# Designing a Nanobody Against a Bacterial NUDIX Hydrolase

The target was a NUDIX hydrolase from Pseudomonadota; NUDIX enzymes typically cleave nucleoside diphosphates linked to another group.

Target sequence: MSVKARPVVSTGAIIWRGGEVLLIRRGKPPFQGEWSIPGGKVEFGERLEEALIREVREETGVEIALTGLIGVYESLGADWHYVMVDYAARWISGAPRAGDDALDARFVPYEDALELIAWDTTRTALRDALAQRDRRPGPA

The binding site combined a strand surface, including Val8, Trp80, Tyr82 and Met84, with a loop carrying Pro30 and Phe31 and a segment around Trp119 and Asp120. Greasy and aromatic patches lay beside charged residues, notably Glu34 and Asp79.

The binder was a nanobody, numbered sequentially along its chain.

Starting design: QVQLQESGGGLVQPGGSLRLSCAASGTLLRGSPMGWYRQAPGKERELVASIVSPFGTEYAESVEGRFTISRDNVKNTLYLQMNSLKPEDTAMYYCRDGDTDSWGQGTQVTVSS

The two are predicted to dock like this:
Amino acid sequence: MSVKARPVVSTGAIIWRGGEVLLIRRGKPPFQGEWSIPGGKVEFGERLEEALIREVREETGVEIALTGLIGVYESLGADWHYVMVDYAARWISGAPRAGDDALDARFVPYEDALELIAWDTTRTALRDALAQRDRRPGPA
Amino acid sequence: QVQLQESGGGLVQPGGSLRLSCAASGTLLRGSPMGWYRQAPGKERELVASIVSPFGTEYAESVEGRFTISRDNVKNTLYLQMNSLKPEDTAMYYCRDGDTDSWGQGTQVTVSS
Repeated sequence: MSVKARPVVSTGAIIWRGGEVLLIRRGKPPFQGEWSIPGGKVEFGERLEEALIREVREETGVEIALTGLIGVYESLGADWHYVMVDYAARWISGAPRAGDDALDARFVPYEDALELIAWDTTRTALRDALAQRDRRPGPA
Repeated sequence: QVQLQESGGGLVQPGGSLRLSCAASGTLLRGSPMGWYRQAPGKERELVASIVSPFGTEYAESVEGRFTISRDNVKNTLYLQMNSLKPEDTAMYYCRDGDTDSWGQGTQVTVSS
């Protein structure tokens, strides 16, 4: 019997507080010790935006308001298929605090985030988020 | 030039454990999609586990819950922790860098009484 692999769907957030973005440092495998944006796998029955707000709260303790979709990012190989849906958000309240699965959670200047993140996909999302922020409509 | 060197294979009894290592040079593992593959005699090479930043890990159904892929970015080394080994796990095990399509030379795992 042939069983085809299914895509794995995750969501992530670029969370702004002024010119800073929220990063976490992962505390468990597979990415232990690595900096990333908050987020995680979407659970069955959960909407993307609900999953993201839950993940951010669990990982960092902050409350956020989503402000828009940044983009959809994929990694396809012969043996894997991943889809990540990333949103822009603004910080509402709470001091960042590392959750059970993290070593650190903090706001850092945008330029520092580009240096801390080693992953091309996430750096692309950071650049896309900044570009979209700069294209915001003028005052009404 | 990417070079991958597996180690940690050997002879083990059913139910035993082994940890395979894949030391890498010429590339940074944290930046590449990586995988462990195995090939038993007379069979095609199959994926055992993959790790793809920032997305996650995946496992073959036959090893789910028994094997764990991980990496150490300081040592630039990929690992496969293999628990509850079965005779069916007997194979040559290879690590692969998915960006460069580079393979190690392999390490033999034999599960036998």

Its CDR2 loop (Ile51 to Glu58) covered much of the site. CDR1 reached target Trp80 and Ala118, while Arg96 in CDR3 paired with target Asp79. All structures and binding outcomes described here were computed, not measured.

## 1. Ser53 to Asn with Gly56 to Pro

This double mutant was predicted to diminish binding, so the starting design remained the best design so far. In CDR2, Ser53 had touched target Phe31 and hydrogen-bonded to Trp119, while Gly56 had only grazed Phe31 and Tyr82. The mutant's placement was too uncertain to show new contacts, and the two mutations' effects could not be separated.

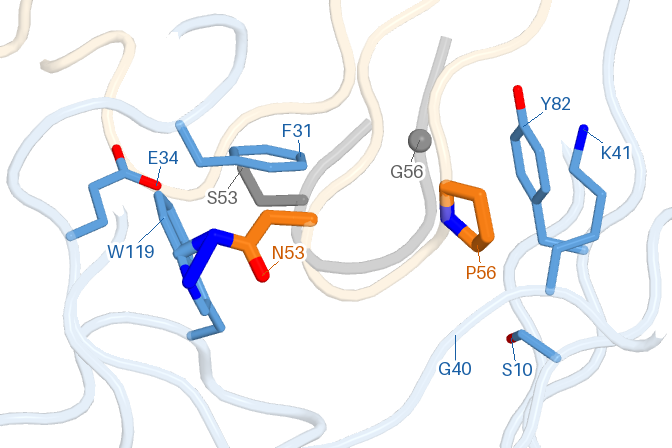
Close-up of Ser53 to Asn and Gly56 to Pro, with old side chains in gray, new ones in orange, and target residues including Phe31, Tyr82 and Trp119 in blue. Dashes in these pictures mark polar contacts in a single prediction; a bond that most other predictions lack is treated as absent in the text.

## 2. Pro54 to His

The mutation was predicted to leave binding about level, and the starting design was kept. Pro54, in CDR2, had rested against target Met84 and Trp119. His54 kept Trp119, met Ser36 and hydrogen-bonded to Thr122, but neighboring Ser53 lost its contact with Phe31 and its hydrogen bond to Trp119. The gains and losses may have offset each other.

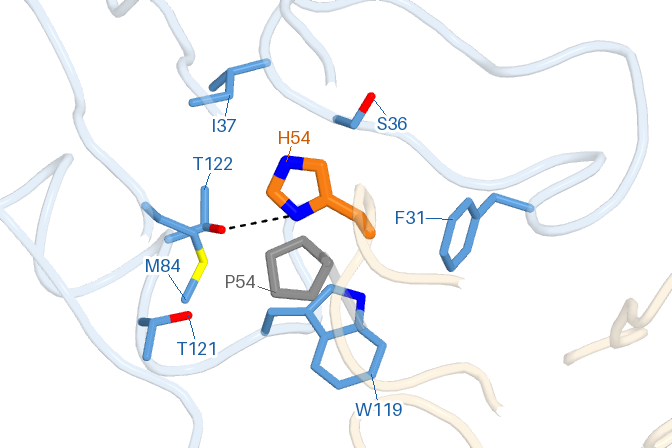
Close-up of Pro54 to His near target Ser36, Met84, Trp119 and Thr122.

## 3. Pro33 to His

Binding was predicted to diminish with this mutation, which was not carried forward. Pro33, in CDR1, had sat against target Trp80. No trustworthy position emerged for His33, so its contacts could not be read; swapping a compact, greasy ring for a more polar one may have suited Trp80 less well.

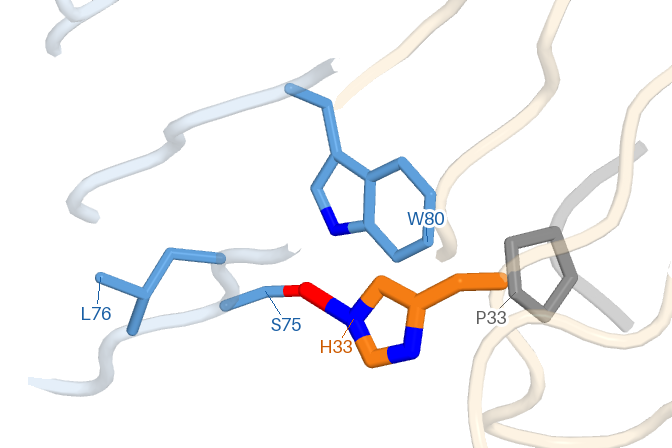
Close-up of Pro33 to His near target Ser75, Leu76 and Trp80.

## 4. Ser53 to Gly

This mutation was predicted to boost binding greatly, and the mutant became the best design so far. Gly53 gave up the serine's hydrogen bond to target Trp119 and made only light contact with Phe31, Tyr82 and Trp119. The binder shifted, however: Ile51 reached Trp119, Pro54 reached Tyr82, and the Arg30 side chain hydrogen-bonded to the backbone of Ile117. Glycine's small size may have allowed this resettling.

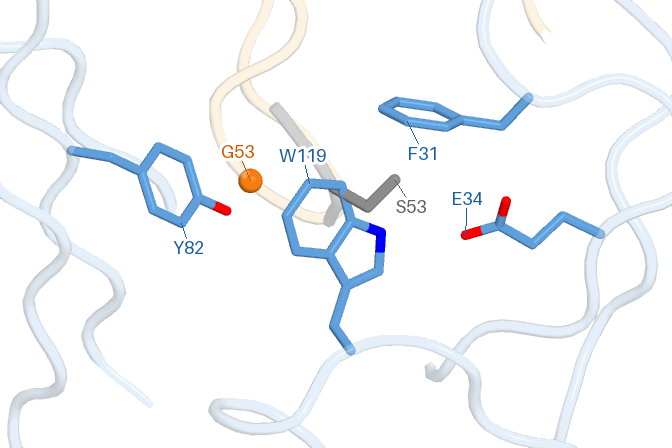
Close-up of Ser53 to Gly near target Phe31, Glu34, Tyr82 and Trp119.

## 5. Arg96 to Gly

The mutant was predicted to bind far more weakly, so Arg96 stayed. This CDR3 residue had formed a salt bridge with target Asp79. The glycine mutant had no dependable modelled position, but glycine has no charged side chain with which to replace that pairing, a likely reason for the loss.

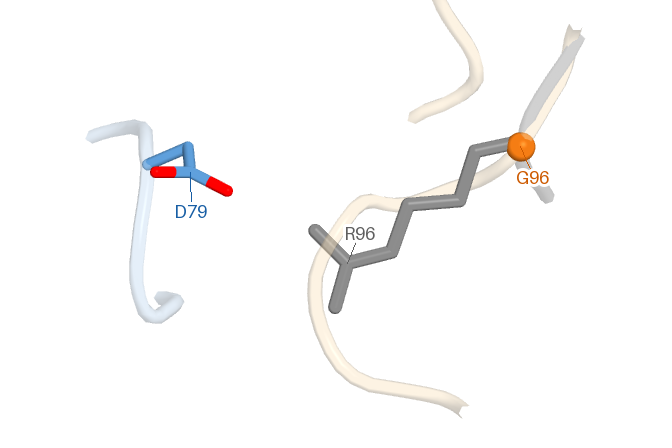
Close-up of Arg96 to Gly near target Asp79, with the mutant laid onto the earlier design's pose.

## 6. Gly31 to Trp

A large drop in binding was predicted for this CDR1 mutation, and it was dropped. Gly31 had lightly brushed target Ala118 and Trp119. The model could not settle Trp31 reliably, leaving its contacts unknown; the bulk of tryptophan was probably hard to fit there.

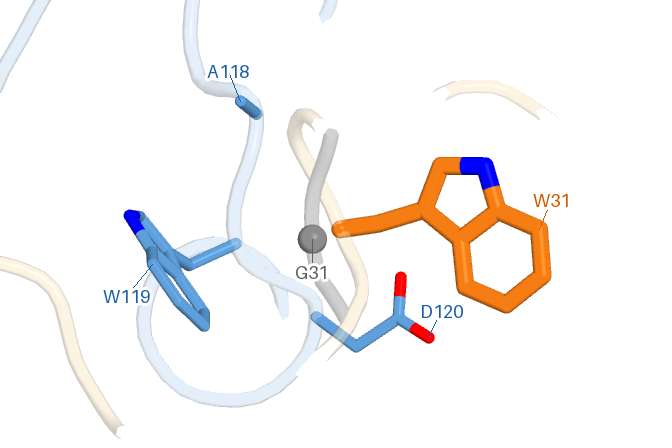
Close-up of Gly31 to Trp near target Ala118, Trp119 and Asp120.

## 7. Phe55 to Val

This mutation was predicted to diminish binding, and Phe55 was retained. In CDR2, Phe55 had spread over target Ser10, Arg26, Ile37, Pro38, Gly39, Gly40 and Met84, with its backbone hydrogen-bonded to Tyr82. Val55 kept only Gly40 from that set. Valine was probably too small to cover the same surface, even though neighboring Val52 gained contact with Val8.

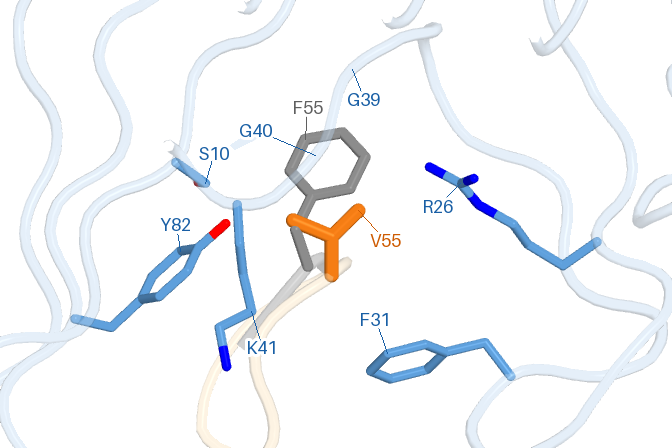
Close-up of Phe55 to Val near target Ser10, Arg26, Gly39, Gly40 and Tyr82.

## 8. Ser32 to Lys

Predicted binding was essentially unchanged, and the mutation was not adopted. In CDR1, both Ser32 and Lys32 met target Trp119 only at its edge. The sole recorded loss was elsewhere, where binder Ser70 left target Pro29. With so little contact before or after, this side chain probably mattered little.

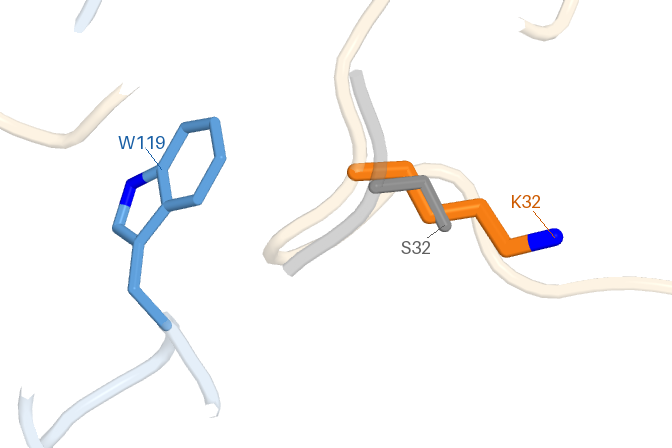
Close-up of Ser32 to Lys near target Trp119.

## 9. Ile51 to Phe with Pro54 to Ala

Together, these CDR2 mutations were predicted to diminish binding severely, and neither was kept. Ile51 had lain against target Pro30, Phe31 and Trp119; Pro54 had touched Tyr82, Met84 and Trp119. The mutant's pose was too doubtful to reveal what replaced those contacts, and the loss could not be assigned to either mutation.

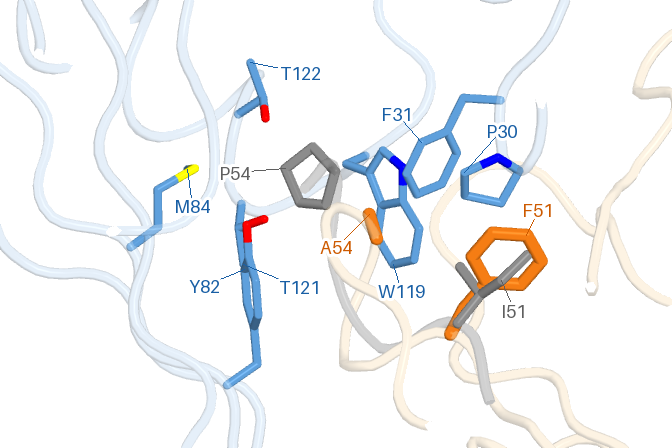
Close-up of Ile51 to Phe and Pro54 to Ala near target Pro30, Phe31, Tyr82, Met84 and Trp119, with the mutant laid onto the earlier design's pose.

## 10. Glu58 to Asp

This mutant was predicted to bind about as well as the best design so far, which stayed in place. At the end of CDR2, Glu58 had touched target Val8, and Asp58 did the same. Nearby, Leu47 gained Asp79, while Ile51 lost Pro30 and Phe55 lost Arg26. Keeping the negative charge and the Val8 contact may explain the small effect.

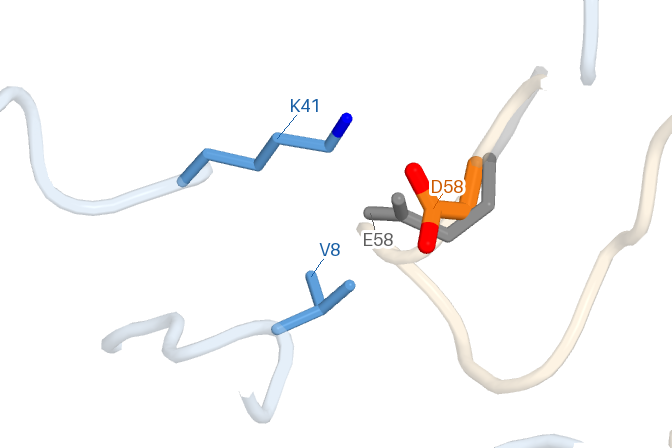
Close-up of Glu58 to Asp near target Val8 and Lys41.

## 11. Val52 to Pro

No real change in binding was predicted, and Val52 remained. In CDR2, Val52 had lain against target Trp80 and Tyr82, and Pro52 preserved both contacts. Arg30 lost its hydrogen bond to the backbone of Ile117, while Pro33 gained Trp119. Both side chains at position 52 were compact and greasy, which probably let them serve alike.

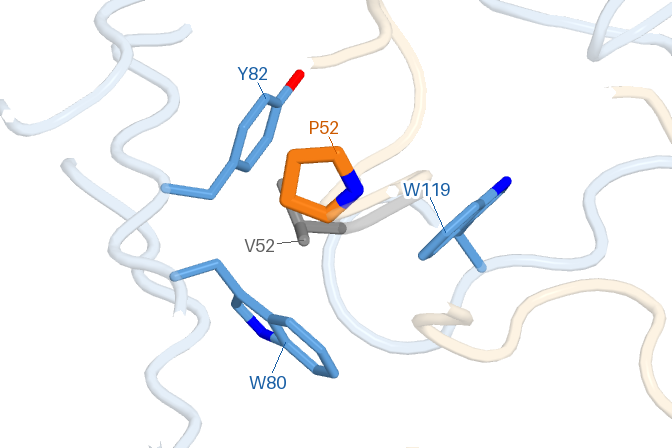
Close-up of Val52 to Pro near target Trp80, Tyr82 and Trp119.

## 12. Arg30 to Gln with Val52 to Glu

The pair was predicted to diminish binding, so both mutations were left behind. Arg30, in CDR1, had hydrogen-bonded to the backbone of target Ile117 and touched Ala118, close to the like-charged Arg123. In a different pose, Gln30 met Arg6 and Val8, while Glu52 exchanged Trp80 and Tyr82 for Pro30 and a salt bridge with Arg26. That new charge pairing evidently did not make up for the overall change, whose cause could not be assigned to one mutation.

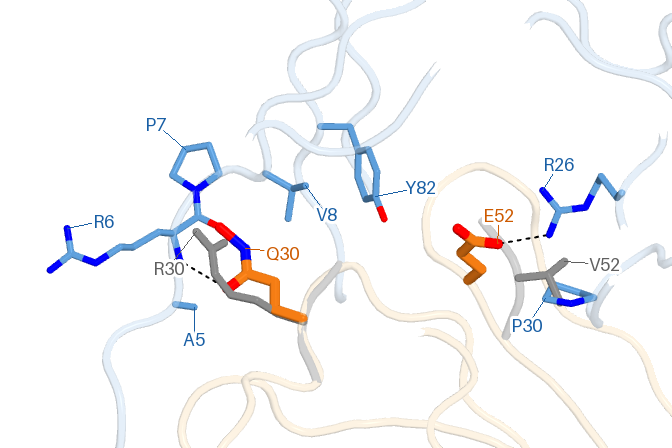
Close-up of Arg30 to Gln and Val52 to Glu near target Arg6, Val8, Arg26, Pro30 and Tyr82, with the old binder laid onto the new pose.

## 13. Gly31 to Asn with Val52 to Ile

This pair was predicted to boost binding greatly, and the double mutant became the best design so far. Asn31 hydrogen-bonded to both the side chain and the backbone of target Asp120, which Gly31 had not touched. Ile52 kept Trp80 and Tyr82 and added Val8. Added polar and greasy contacts may both have helped, but their shares were not separated.

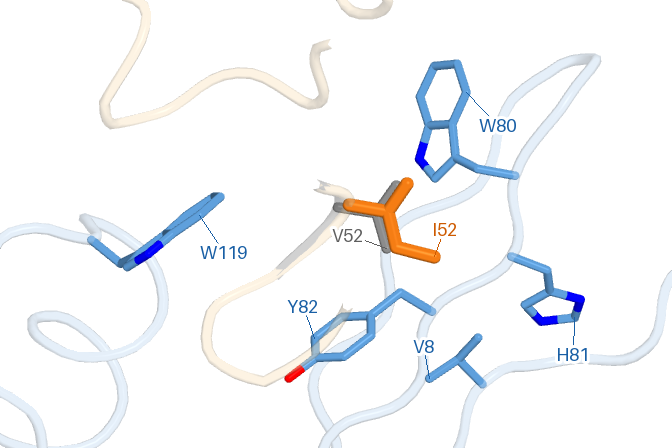
Close-up of Val52 to Ile near target Val8, Trp80, His81, Tyr82 and Trp119.

## 14. Pro54 to His

In this new background, the mutation was predicted to diminish binding severely, and Pro54 stayed. Proline had touched target Tyr82, Met84 and Trp119, with its backbone hydrogen-bonded to Arg26. His54 kept Trp119 and met Ser36 and Thr122, but lost the rest, and Ile52 lost Val8 and Trp80. This time histidine made no hydrogen bond to Thr122, which may be why the losses were not offset.

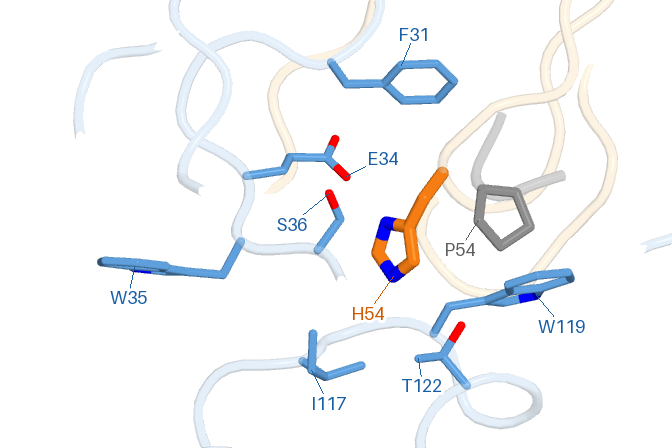
Close-up of Pro54 to His near target Ser36, Trp119 and Thr122.

## 15. Gly53 to Phe

The mutant was predicted to bind much less well, and Gly53 was retained. Phenylalanine gained firm contact with target Phe31, Glu34 and Trp119, where glycine had made only light contact. Yet the pose shifted, Asn31 lost Asp120, and Ile51 lost Trp119. The large side chain probably displaced its better-placed neighbors.

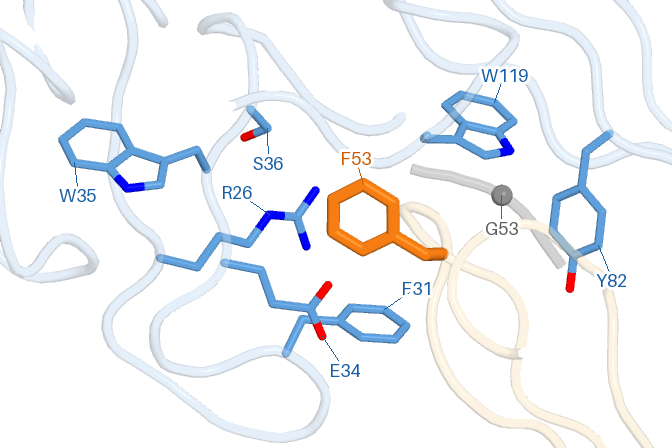
Close-up of Gly53 to Phe near target Phe31, Glu34, Tyr82 and Trp119.

## 16. Asn31 to Tyr

A severe loss of binding was predicted, and Asn31 remained. Tyr31 still touched target Asp120 and added Ala118, but both of asparagine's hydrogen bonds to Asp120 disappeared. Their loss, with the added bulk, probably outweighed the new contact.

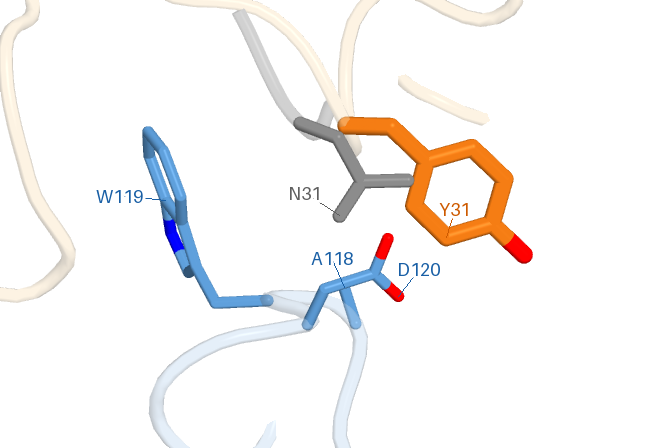
Close-up of Asn31 to Tyr near target Ala118, Trp119 and Asp120.

## 17. Gly53 to Arg with Arg96 to Pro

This double mutant was predicted to diminish binding greatly, and neither mutation was adopted. Gly53 had made light contact with target Phe31, Tyr82 and Trp119, while Arg96 had paired with Asp79. The replacements could not be positioned with confidence. Proline could not restore Arg96's charge, but the share due to Arg53 remained unknown.

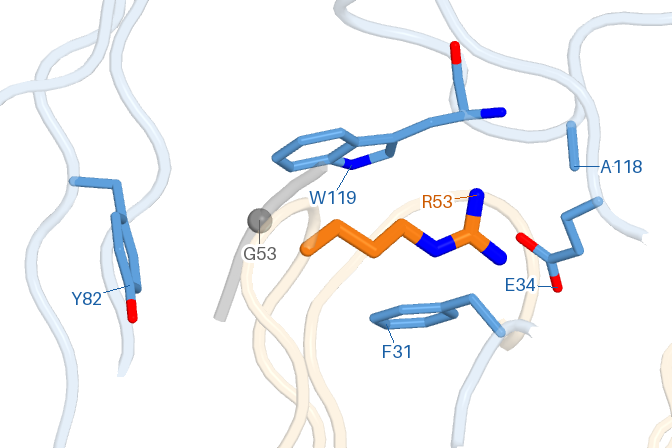
Close-up of Gly53 to Arg near target Phe31, Glu34, Tyr82, Ala118 and Trp119.

## 18. Thr57 to Trp

This CDR2 mutation was predicted to boost binding, and the mutant became the best design so far. Thr57 had offered only a backbone hydrogen bond to target Lys41. Trp57 kept that bond and laid its side chain against Pro30, Phe31 and Lys41. Its broad aromatic surface probably suited this greasy edge.

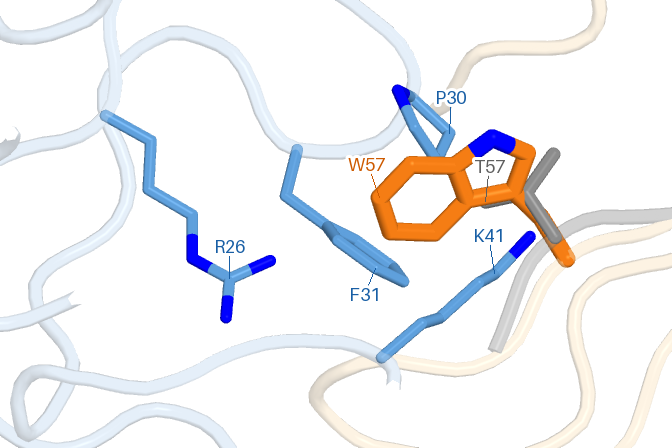
Close-up of Thr57 to Trp near target Arg26, Pro30, Phe31 and Lys41.

## The final design

The last mutant was the best overall, with predicted binding far stronger than the starting design's. It carried Asn31, Ile52, Gly53 and Trp57.

Final design: QVQLQESGGGLVQPGGSLRLSCAASGTLLRNSPMGWYRQAPGKERELVASIIGPFGWEYAESVEGRFTISRDNVKNTLYLQMNSLKPEDTAMYYCRDGDTDSWGQGTQVTVSS

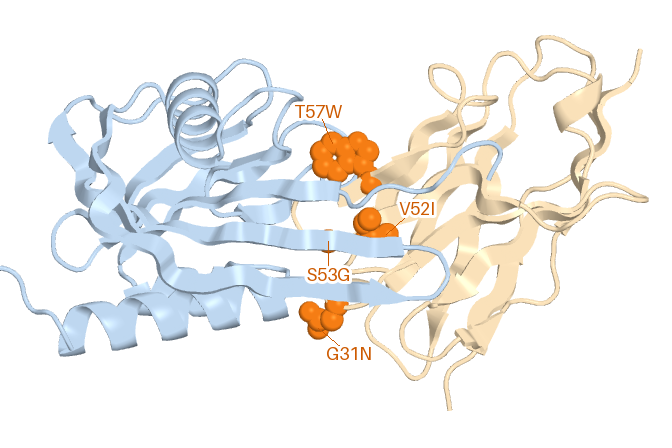
The whole final complex, with the target in pale blue, the binder in pale orange, and side chains that differ from the start as orange spheres.

## What this target wants from a binder

The predictions favored a close-fitting, largely greasy CDR2. Position 55 called for a broad aromatic: phenylalanine outdid valine across the strand surface. Position 57 gained from tryptophan beside target Pro30 and Phe31. Position 52 suited compact, greasy residues; isoleucine arrived with Asn31, so its own benefit was unproven, and glutamate was tested only alongside another mutation.

Position 53 favored glycine over serine and phenylalanine. Asparagine and arginine also fared poorly there, but only in double mutants. Proline was the safest choice at 54, since histidine ranged from neutral to severely harmful as the background changed.

In CDR1, the predictions favored proline over histidine at 33, facing Trp80. At 31, they favored small or modest side chains over large aromatics, with asparagine well matched to Asp120. In CDR3, Arg96 was worth keeping for its charge pairing with Asp79. Positions 32 and 58 tolerated the changes tried.

The main things to avoid were bulk at 31 or 53, loss of the charge at 96, and judging a new contact without checking what its neighbors gave up.